Designing a nanobody against ribosomal protein uL24

The target is uL24, a protein of the large subunit of the bacterial ribosome.

Target sequence: MRTMKIKTGDRVEVLAGKDRGKSGKVIQTFPPERRVVVEGLGRLTRHLRARGNQKGQLVTFWRPVDVSNVALLCPKCGKKTRVGAKTLDTGKRVRVCKKCHETI

The site lies mostly on strands and loops, where nonpolar target residues such as F30, L48, V59, F61, W62 and P64 sit among the arginines R35, R46, R49, R51 and R63.

The binder is a nanobody, and its starting sequence is: QVQLQESGGGLVQPGGSLRLSCIASGRIFGDHIDGWFRQVPGKERTFVSGIFSDDGATYYVNSVKGRFTISRDRAKNTVYLQMNSLKPEDTAVYYCAAIPLRDSYDYWGQGTQVTVSS

This is the structural model for those sequences.
């Protein structure tokens, strides 16, 4: 199983497709398929028909996107970045932004 | 025609677990979402969780995230909702649904009651 570098809670920008340039928070990851659910992106809207005493209603679904089509938005500098790593003095490894070099 | 049938509802104490099942009696052609909705009397159905038919991707509303797990057994034509750490606010009638991504007829089960009460 490949390790995804994008984690739940990250903000990402979509790099390709109809949502290119849009951004949002990763709310779910799907590592075996290398996909993430980005809040507000991959929007699919369906009008559910009325049935019995249930009213018709509008619902929205969010289709997961391939992780290769997103880039991390660094929470410190706000720029699209590649993810680096470093080892803290405690021995713990953390992600770092390759543009501002802050811990992510 | 496709028919959906839920089972597995019941009365459970807070913190308890239930597993809902939804058996389909036919095949839905084309891309669709297999999902679970729930409804409290006097309110609209609210989306709980879904799984995309084409790639198996899943999605959960925030209020159940980490507590509920949707899964599918293609061989049995069955969709499951594992509900853990149940809370009184999870009390509702749970409906399974198959909702085509194209404008087409959506399919619904008859509902199964879940009651979380001490």
């Amino acid at each position: 199983m490949r390790t995804m570098k994008i984690k739940t809670g990250d903000r990402v920008e979509v790099l390709a497709g109809k949502d290119r340039g849009k951004s949002g928070k990763v709310i779910q990851t799907f590592p075996p398929e290398r996909r993430v659910v980005v809040e507000g992106l991959g929007r699919l809207t369906r009008h559910l028909r009325a049935r019995g005493n249930q009213k018709g209603q509008l619902v929205t679904f969010w289709r997961p996107v391939d992780v290769s089509n997103v880039a991390l938005l660094c929470p410190k500098c706000g720029k699209k970045t590649r993810v680096g790593a470093k080892t803290l003095d405690t021995g713990k490894r953390v992600r770092v932004c390759k543009k501002c070099h802050e811990t992510i | 025609q496709v028919q959906l049938q839920e089972s597995g509802g019941g009365l459970v104490q807070p913190g308890g677990s239930l597993r809902l099942s939804c058996i389909a009696s036919g095949r839905i052609f084309g891309d669709h979402i297999d999902g679970w909705f729930r409804q409290v009397p006097g309110k609209e159905r609210t989306f709980v969780s879904g799984i995309f038919s084409d790639d198996g991707a899943t999605y959960y509303v925030n209020s159940v995230k980490g507590r509920f797990t949707i899964s599918r057994d293609r061989a049995k034509n069955t969709v499951y909702l594992q509900m853990n750490s149940l809370k009184p606010e999870d009390t509702a009638v749970y409906y399974c649904a198959a909702i085509p991504l194209r404008d087409s007829y959506d399919y619904w089960g008859q509902g199964t009651q879940v009651t979380v009460s001490s």

All structures and outcomes here are computed predictions, and real binding may differ. Numbering runs sequentially along each chain, not by an antibody scheme. Residues belong to the binder unless marked as the target's.

At the start, the CDR2 loop lies against target R35 and W62 to P64, CDR1 touches target F61, and CDR3 meets target R46 and L48. The framework also takes part, with F37, F47 and W108 covering nonpolar target side chains.

Q: How would D54G, G56S, L101I and Y105K change the binder's engagement with the target?

A: They greatly weaken predicted engagement, and the starting design stays. Glycine cannot keep the salt bridge from D54 to target R63, and in CDR3 a lysine at 105 might be repelled by target R49. The variant has no reliable modelled placement, so these causes remain guesses.

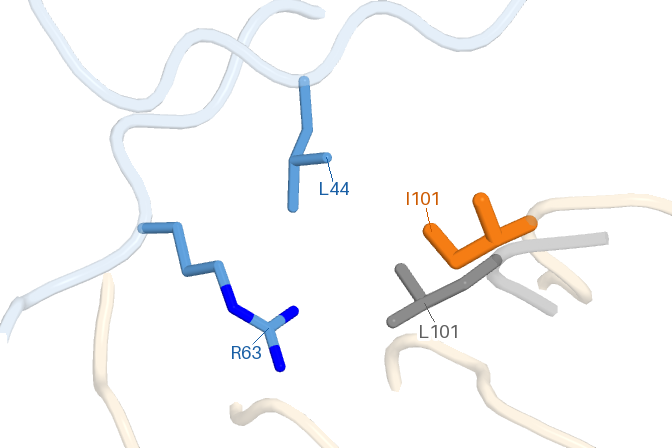
L101I is shown with the old side chain in gray, the new one in orange and target L44 and R63 in blue. Dashes in these pictures mark polar contacts in a single prediction; the text counts only contacts that most of the models share.

Q: How would you characterise the effect of F29V and D103S on binding?

A: Neutral: predicted binding is about the same, and neither replacement is kept. Position 29 in CDR1 makes no lasting contact in either form. In CDR3, S103 gains a backbone hydrogen bond to target R46, but framework Y95 loses its bond to target Q54, and the changes may cancel.

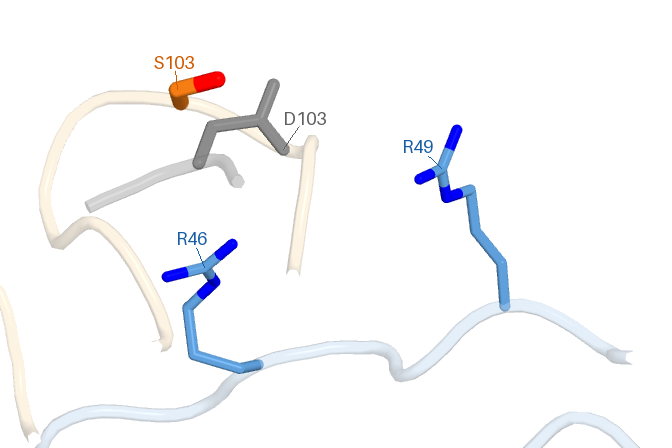
D103S is shown with target R46 and R49.

Q: Does the variant with D55V and Y59N represent an improvement in binding?

A: Yes, a predicted improvement, and it becomes the best design so far. In CDR2, position 55 trades salt bridges with target R35 and R63 for packing against target F30, E33 and P64. N59 gives up the tyrosine's contact with target V37, but stays against target W62 and hydrogen bonds to its backbone.

F47 also gains contact with target V59, and F52 with target F61 and W62, although some other framework contacts go. Valine plausibly suits the nonpolar rings beside it, while the smaller asparagine may let neighbouring aromatics settle closer. The credit belongs to the pair.

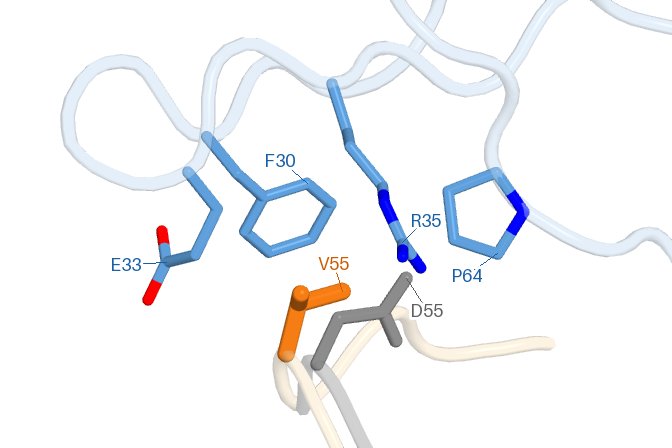
D55V is shown with target F30, E33, R35 and P64, the old binder overlaid on the new pose.

Q: Would I33G, V55E, N59V and D106E make the binder bind any differently from the best design so far?

A: Yes, far more weakly in the prediction, which finds no dependable pose, so all are dropped. Glycine removes the CDR1 side chain that rests on target F61, and valine lacks the amide that probably bonds N59 to target W62. E55 would also bring a negative charge near target E33. Any of these could contribute.

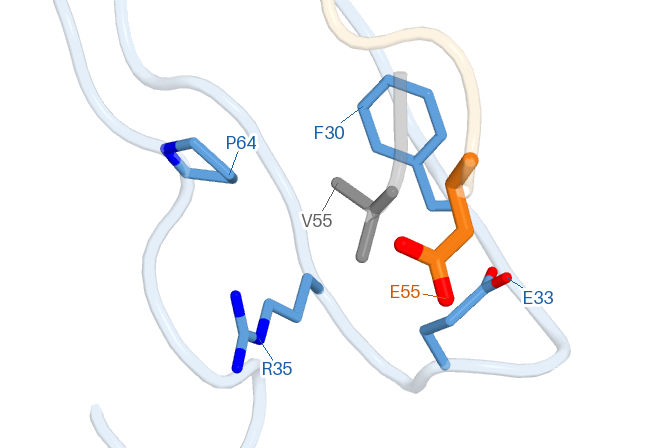
V55E is overlaid on the earlier pose, beside target F30, E33, R35 and P64.

Q: How would V55D, N59Y, P100L and D106E change engagement?

A: They weaken predicted engagement and are not kept. D55 recovers its salt bridges with target R35 and R63, while Y59 spreads over target Q28, F30, V37 and W62 without the backbone bond. In CDR3, the L100 backbone bonds to target R46, and E106 reaches target L48 and R49. However, F47 leaves target V59 and F52 leaves target F61 and P64, suggesting that this aromatic packing outweighs the gains.

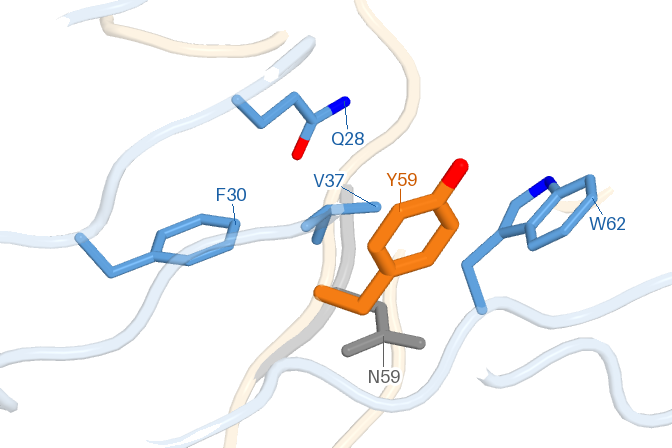
N59Y is shown with target Q28, F30, V37 and W62, the old binder overlaid on the new pose.

Q: What is the effect of N59Y and D106R on binding?

A: Unfavourable: predicted binding suffers, and both are discarded. This time Y59 keeps the bond to the target W62 backbone and touches target F61. R106 meets target L48 and the target H47 backbone, where aspartate made only glancing contacts. The cost may lie in the framework, as F37 loses target V59 and R45 loses target Q54.

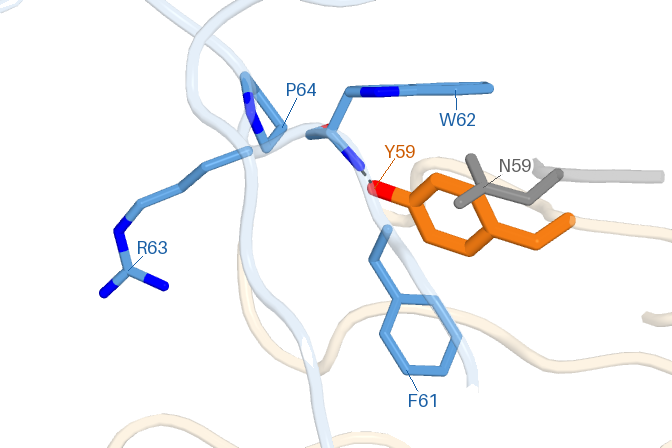
N59Y is shown with target F61, W62, R63 and P64.

Q: Do A57L and Y105F improve binding?

A: No, they bring a large predicted regression, without a trustworthy pose, and are dropped. A57 in CDR2 sits against target F30 and P64, where leucine may not fit. Y105 has no steady contact beforehand, which makes crowding at 57 the likelier explanation, though this step does not isolate it.

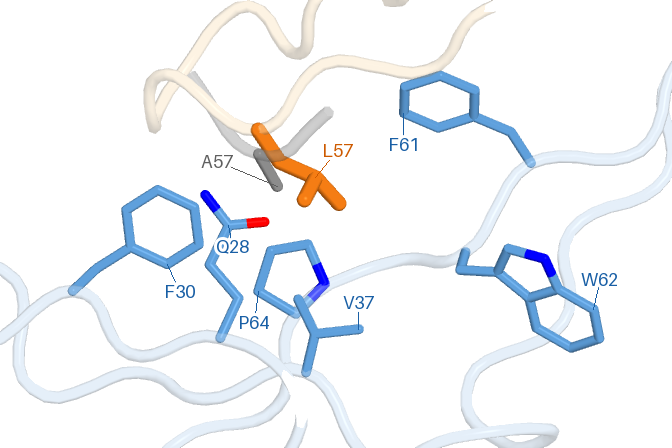
A57L is shown among target Q28, F30, V37, F61, W62 and P64.

Q: Would the binder hold the target any differently with D54T and P100K?

A: Yes, more strongly by prediction, and both join the best design so far. T54 gives up the salt bridge that D54 now makes with target R35 and merely grazes target E33. K100, like the proline, only brushes target R46. F52 and V55 also shed some packing, so the contacts do not explain the gain.

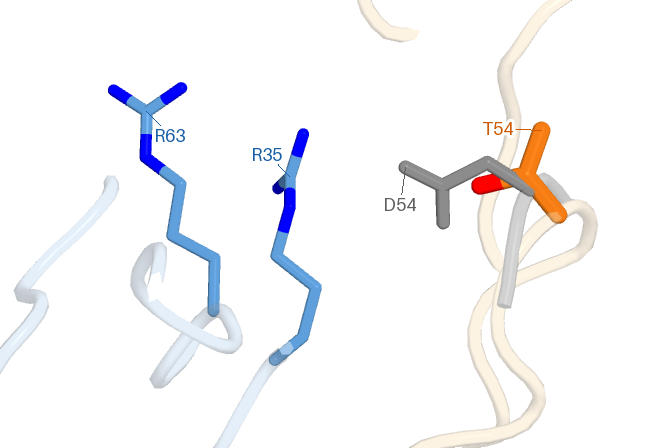
D54T is shown with target R35 and R63.

Q: What would T54D, V55F, N59Y and S104D do to engagement?

A: They sharply weaken modelled engagement and are not kept. D54 finds no stable partner, F55 loses the valine's contact with target F30, and Y59 retains the bond to target W62. Nearby, F52 parts from target W62 and T58 from target Q28. Salt bridges form from D104 to target R46 and from D31 to target R63, but apparently cannot offset a poorer fit of the bulkier CDR2.

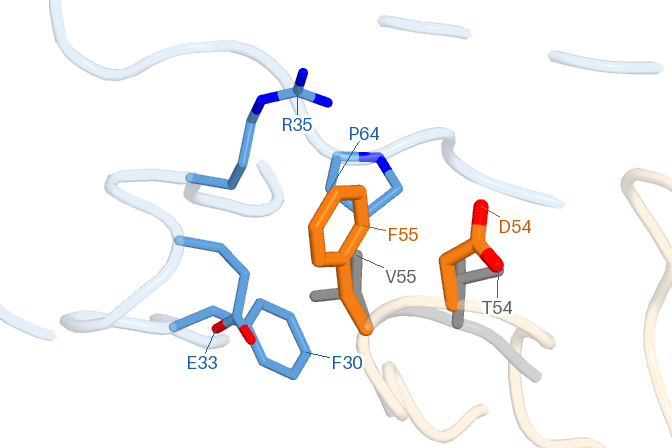
V55F and T54D are shown with target F30, E33, R35 and P64.

Q: How would you characterise the effect of D31N, T54K, S104E and D106E?

A: Favourable: predicted binding improves, and all four are carried forward. N31 makes no lasting contact and K54 only skims target E33, so the visible change is mainly in CDR3. Position 104 exchanges a backbone bond to target R49 for packing against target R46. Position 106 leaves target R51 to lie against target R46 and L48, forming a salt bridge with that R46, to which the Y105 backbone also bonds.

Glutamate's longer chain plausibly lets it both pack along an arginine and pair with its charge. R45 loses its hydrogen bond to target Q54, and no single replacement can claim the net gain.

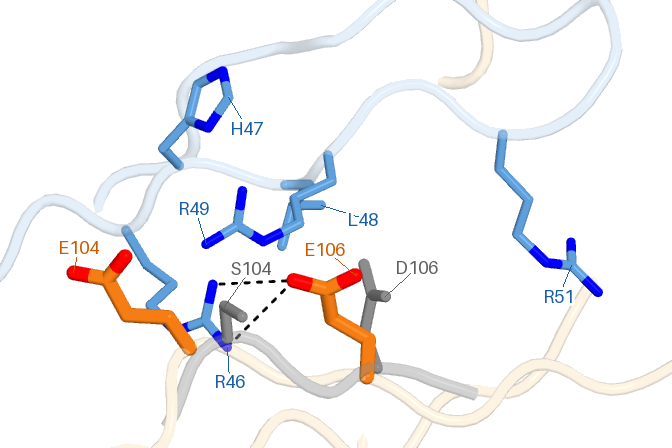
D106E and S104E are shown with target R46, H47, L48, R49 and R51.

Q: Is the variant with K54Y and T58L an improvement?

A: No, it is a large predicted regression and is set aside. Y54 lightly touches target E33, R35 and P64. L58, also in CDR2, keeps the threonine's backbone bond to target Q28 and adds packing there. These contacts give no clear reason for the decline.

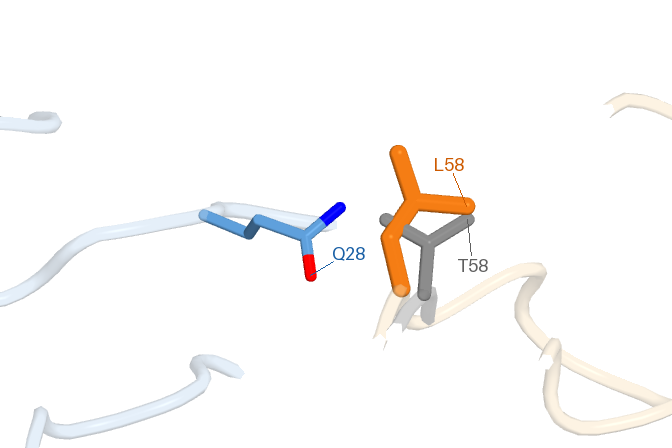
T58L is shown with target Q28.

Q: Would A57F and E104D leave binding any different from that of the best design so far?

A: Yes, it is expected to be far weaker, and neither is kept. No reliable pose emerges, but phenylalanine probably overfills the space that A57 occupies beside target F30 and P64. The shorter aspartate may also lose the packing of E104 along target R46.

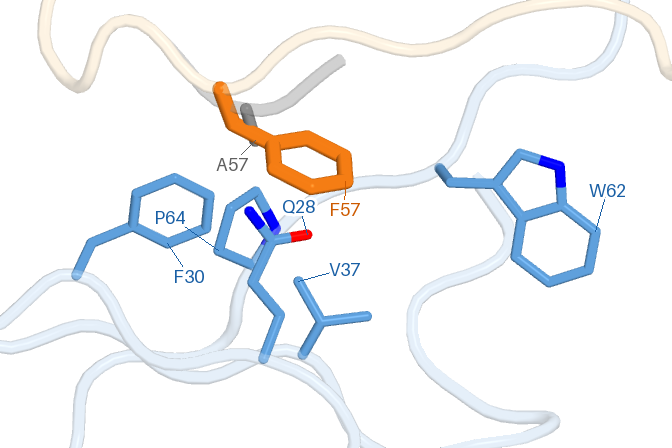
A57F is shown among target Q28, F30, V37, W62 and P64.

Q: How would V55D and N59Y, on their own, change engagement now?

A: They greatly weaken predicted engagement, leaving the pose uncertain, so V55 and N59 stay. Aspartate puts a charge where valine lies against target F30, R35 and P64, and tyrosine adds bulk beside target W62. This step reverses the earlier pair exactly, supporting its value without separating its members.

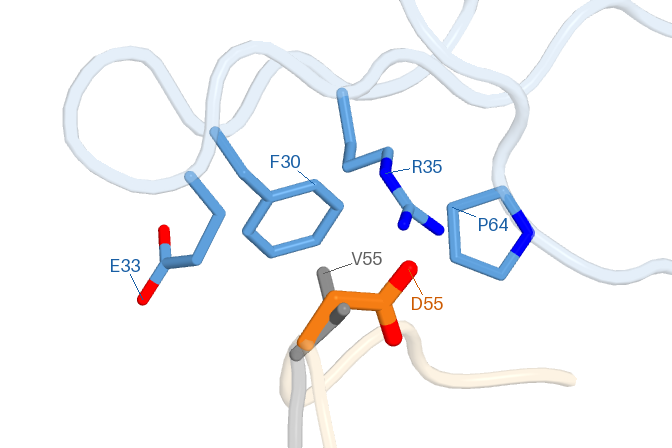
V55D is overlaid on the earlier pose, beside target F30, E33, R35 and P64.

Q: What effect do I33W and I99F have on binding?

A: A very unfavourable one: predicted binding suffers badly, and both are rejected. Both isoleucines touch target F61, and I99 in CDR3 also meets target R46 and L48. Large, rigid rings may crowd this shared patch, although there is no dependable pose to confirm it.

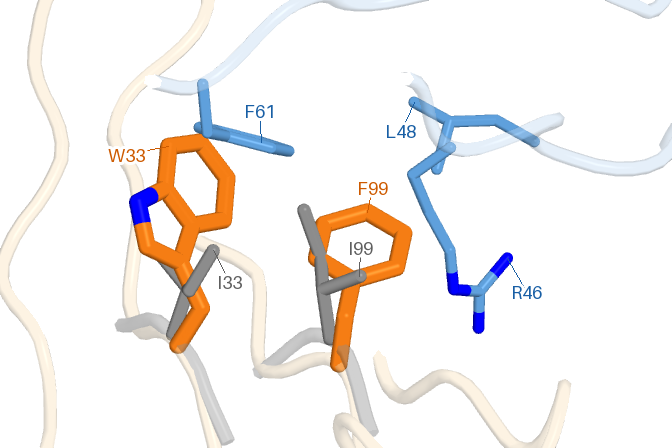
I99F and I33W are overlaid on the earlier pose, beside target R46, L48 and F61.

Q: Do A57S and I99V represent an improvement?

A: No, they give a large computed regression with no settled placement, and are dropped. Serine brings a hydroxyl to the nonpolar contact with target F30 and P64, while valine shortens the side chain that reaches target R46, L48 and F61. Such small changes suggest that at least one of these positions needs a close match.

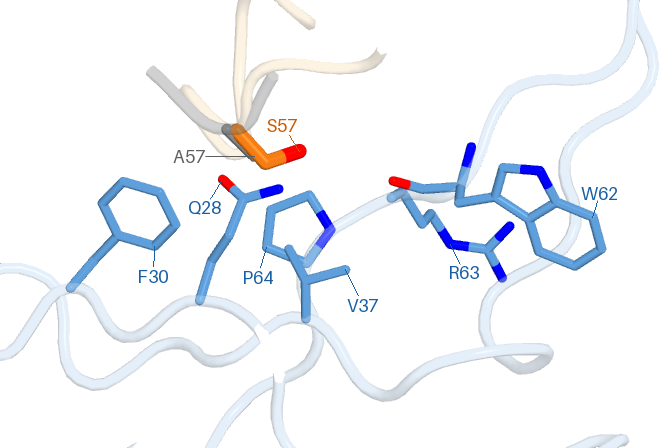
A57S is overlaid on the earlier pose, among target residues including F30, W62 and P64.

Q: Would the binder bind any differently with V55M, N59K, K100Y and E104K?

A: Yes, much more weakly by prediction, and none is kept. M55 retains the valine's partners, and Y100 keeps a backbone bond to target R46. K59 shifts its hydrogen bond from the backbone of target W62 to that of target T60. K104 makes backbone bonds to target R46 and R49 but loses the glutamate's packing. Its positive charge beside those arginines may hurt, despite contacts gained elsewhere.

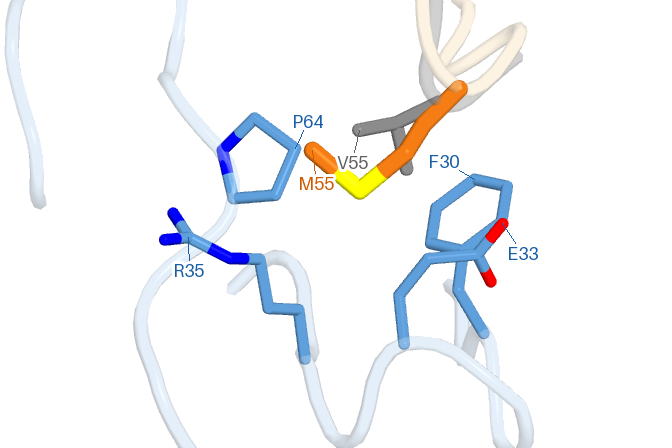
V55M is shown with target F30, E33, R35 and P64.

Q: How would I33D, F52L, G56L and I99G change engagement?

A: They severely weaken predicted engagement, yield no credible pose and are discarded. D33 and G99 remove nonpolar cover from target F61, L52 lacks the ring that lies against target W62, R63 and P64, and L56 adds bulk near target F30. Several of these probably act together.

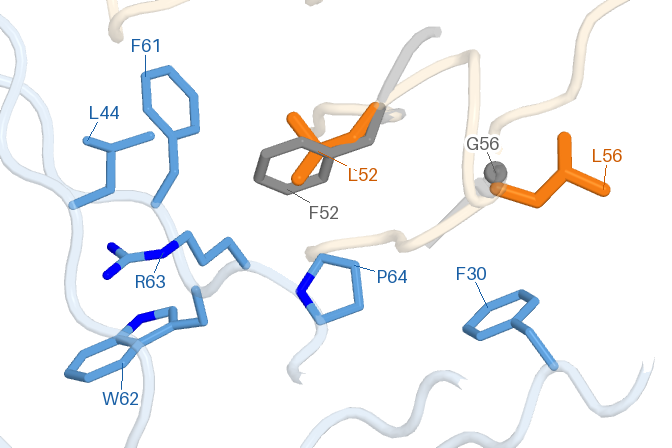
F52L and G56L are overlaid on the earlier pose, among target residues including F30, W62, R63 and P64.

The best design overall carries D31N, D54K, D55V, Y59N, P100K, S104E and D106E. It is predicted to bind far better than the start, with a confidently modelled interface.

Final sequence: QVQLQESGGGLVQPGGSLRLSCIASGRIFGNHIDGWFRQVPGKERTFVSGIFSKVGATNYVNSVKGRFTISRDRAKNTVYLQMNSLKPEDTAVYYCAAIKLRDEYEYWGQGTQVTVSS

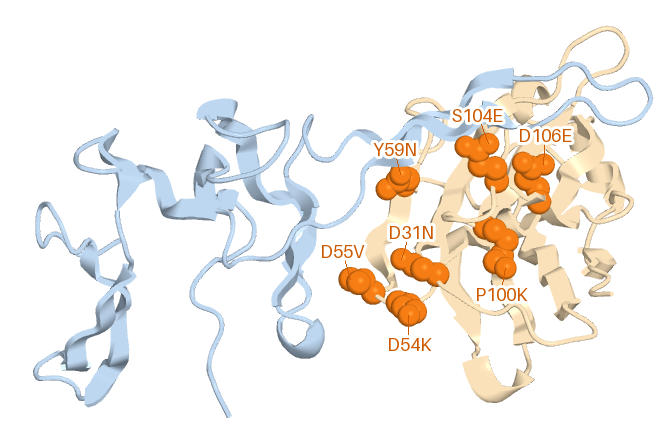
The whole final complex is shown with the target in pale blue, the binder in pale orange and side chains that differ from the start as orange spheres.

Against this target, the predictions favour a closely fitted nonpolar core. I33 and I99 share target F61, framework F37, F47 and W108 cover target L48, V59 and F61, and F52 lies along target W62 to P64. In CDR2 they favour compact side chains: valine at 55 and alanine at 57 against target F30 and P64, and asparagine at 59 bonding to the target W62 backbone. In CDR3 they favour glutamates at 104 and 106 around target R46, supported by backbone bonds from 100 and 105.

The predictions disfavour variants that enlarge 57, resize 33 or 99, put charge or bulk at 55, restore tyrosine at 59, or place positive charge at 104 or 106, although each of these lessons comes from grouped replacements. Even on this arginine-rich surface, an added salt bridge does not appear worth a loss of nonpolar packing.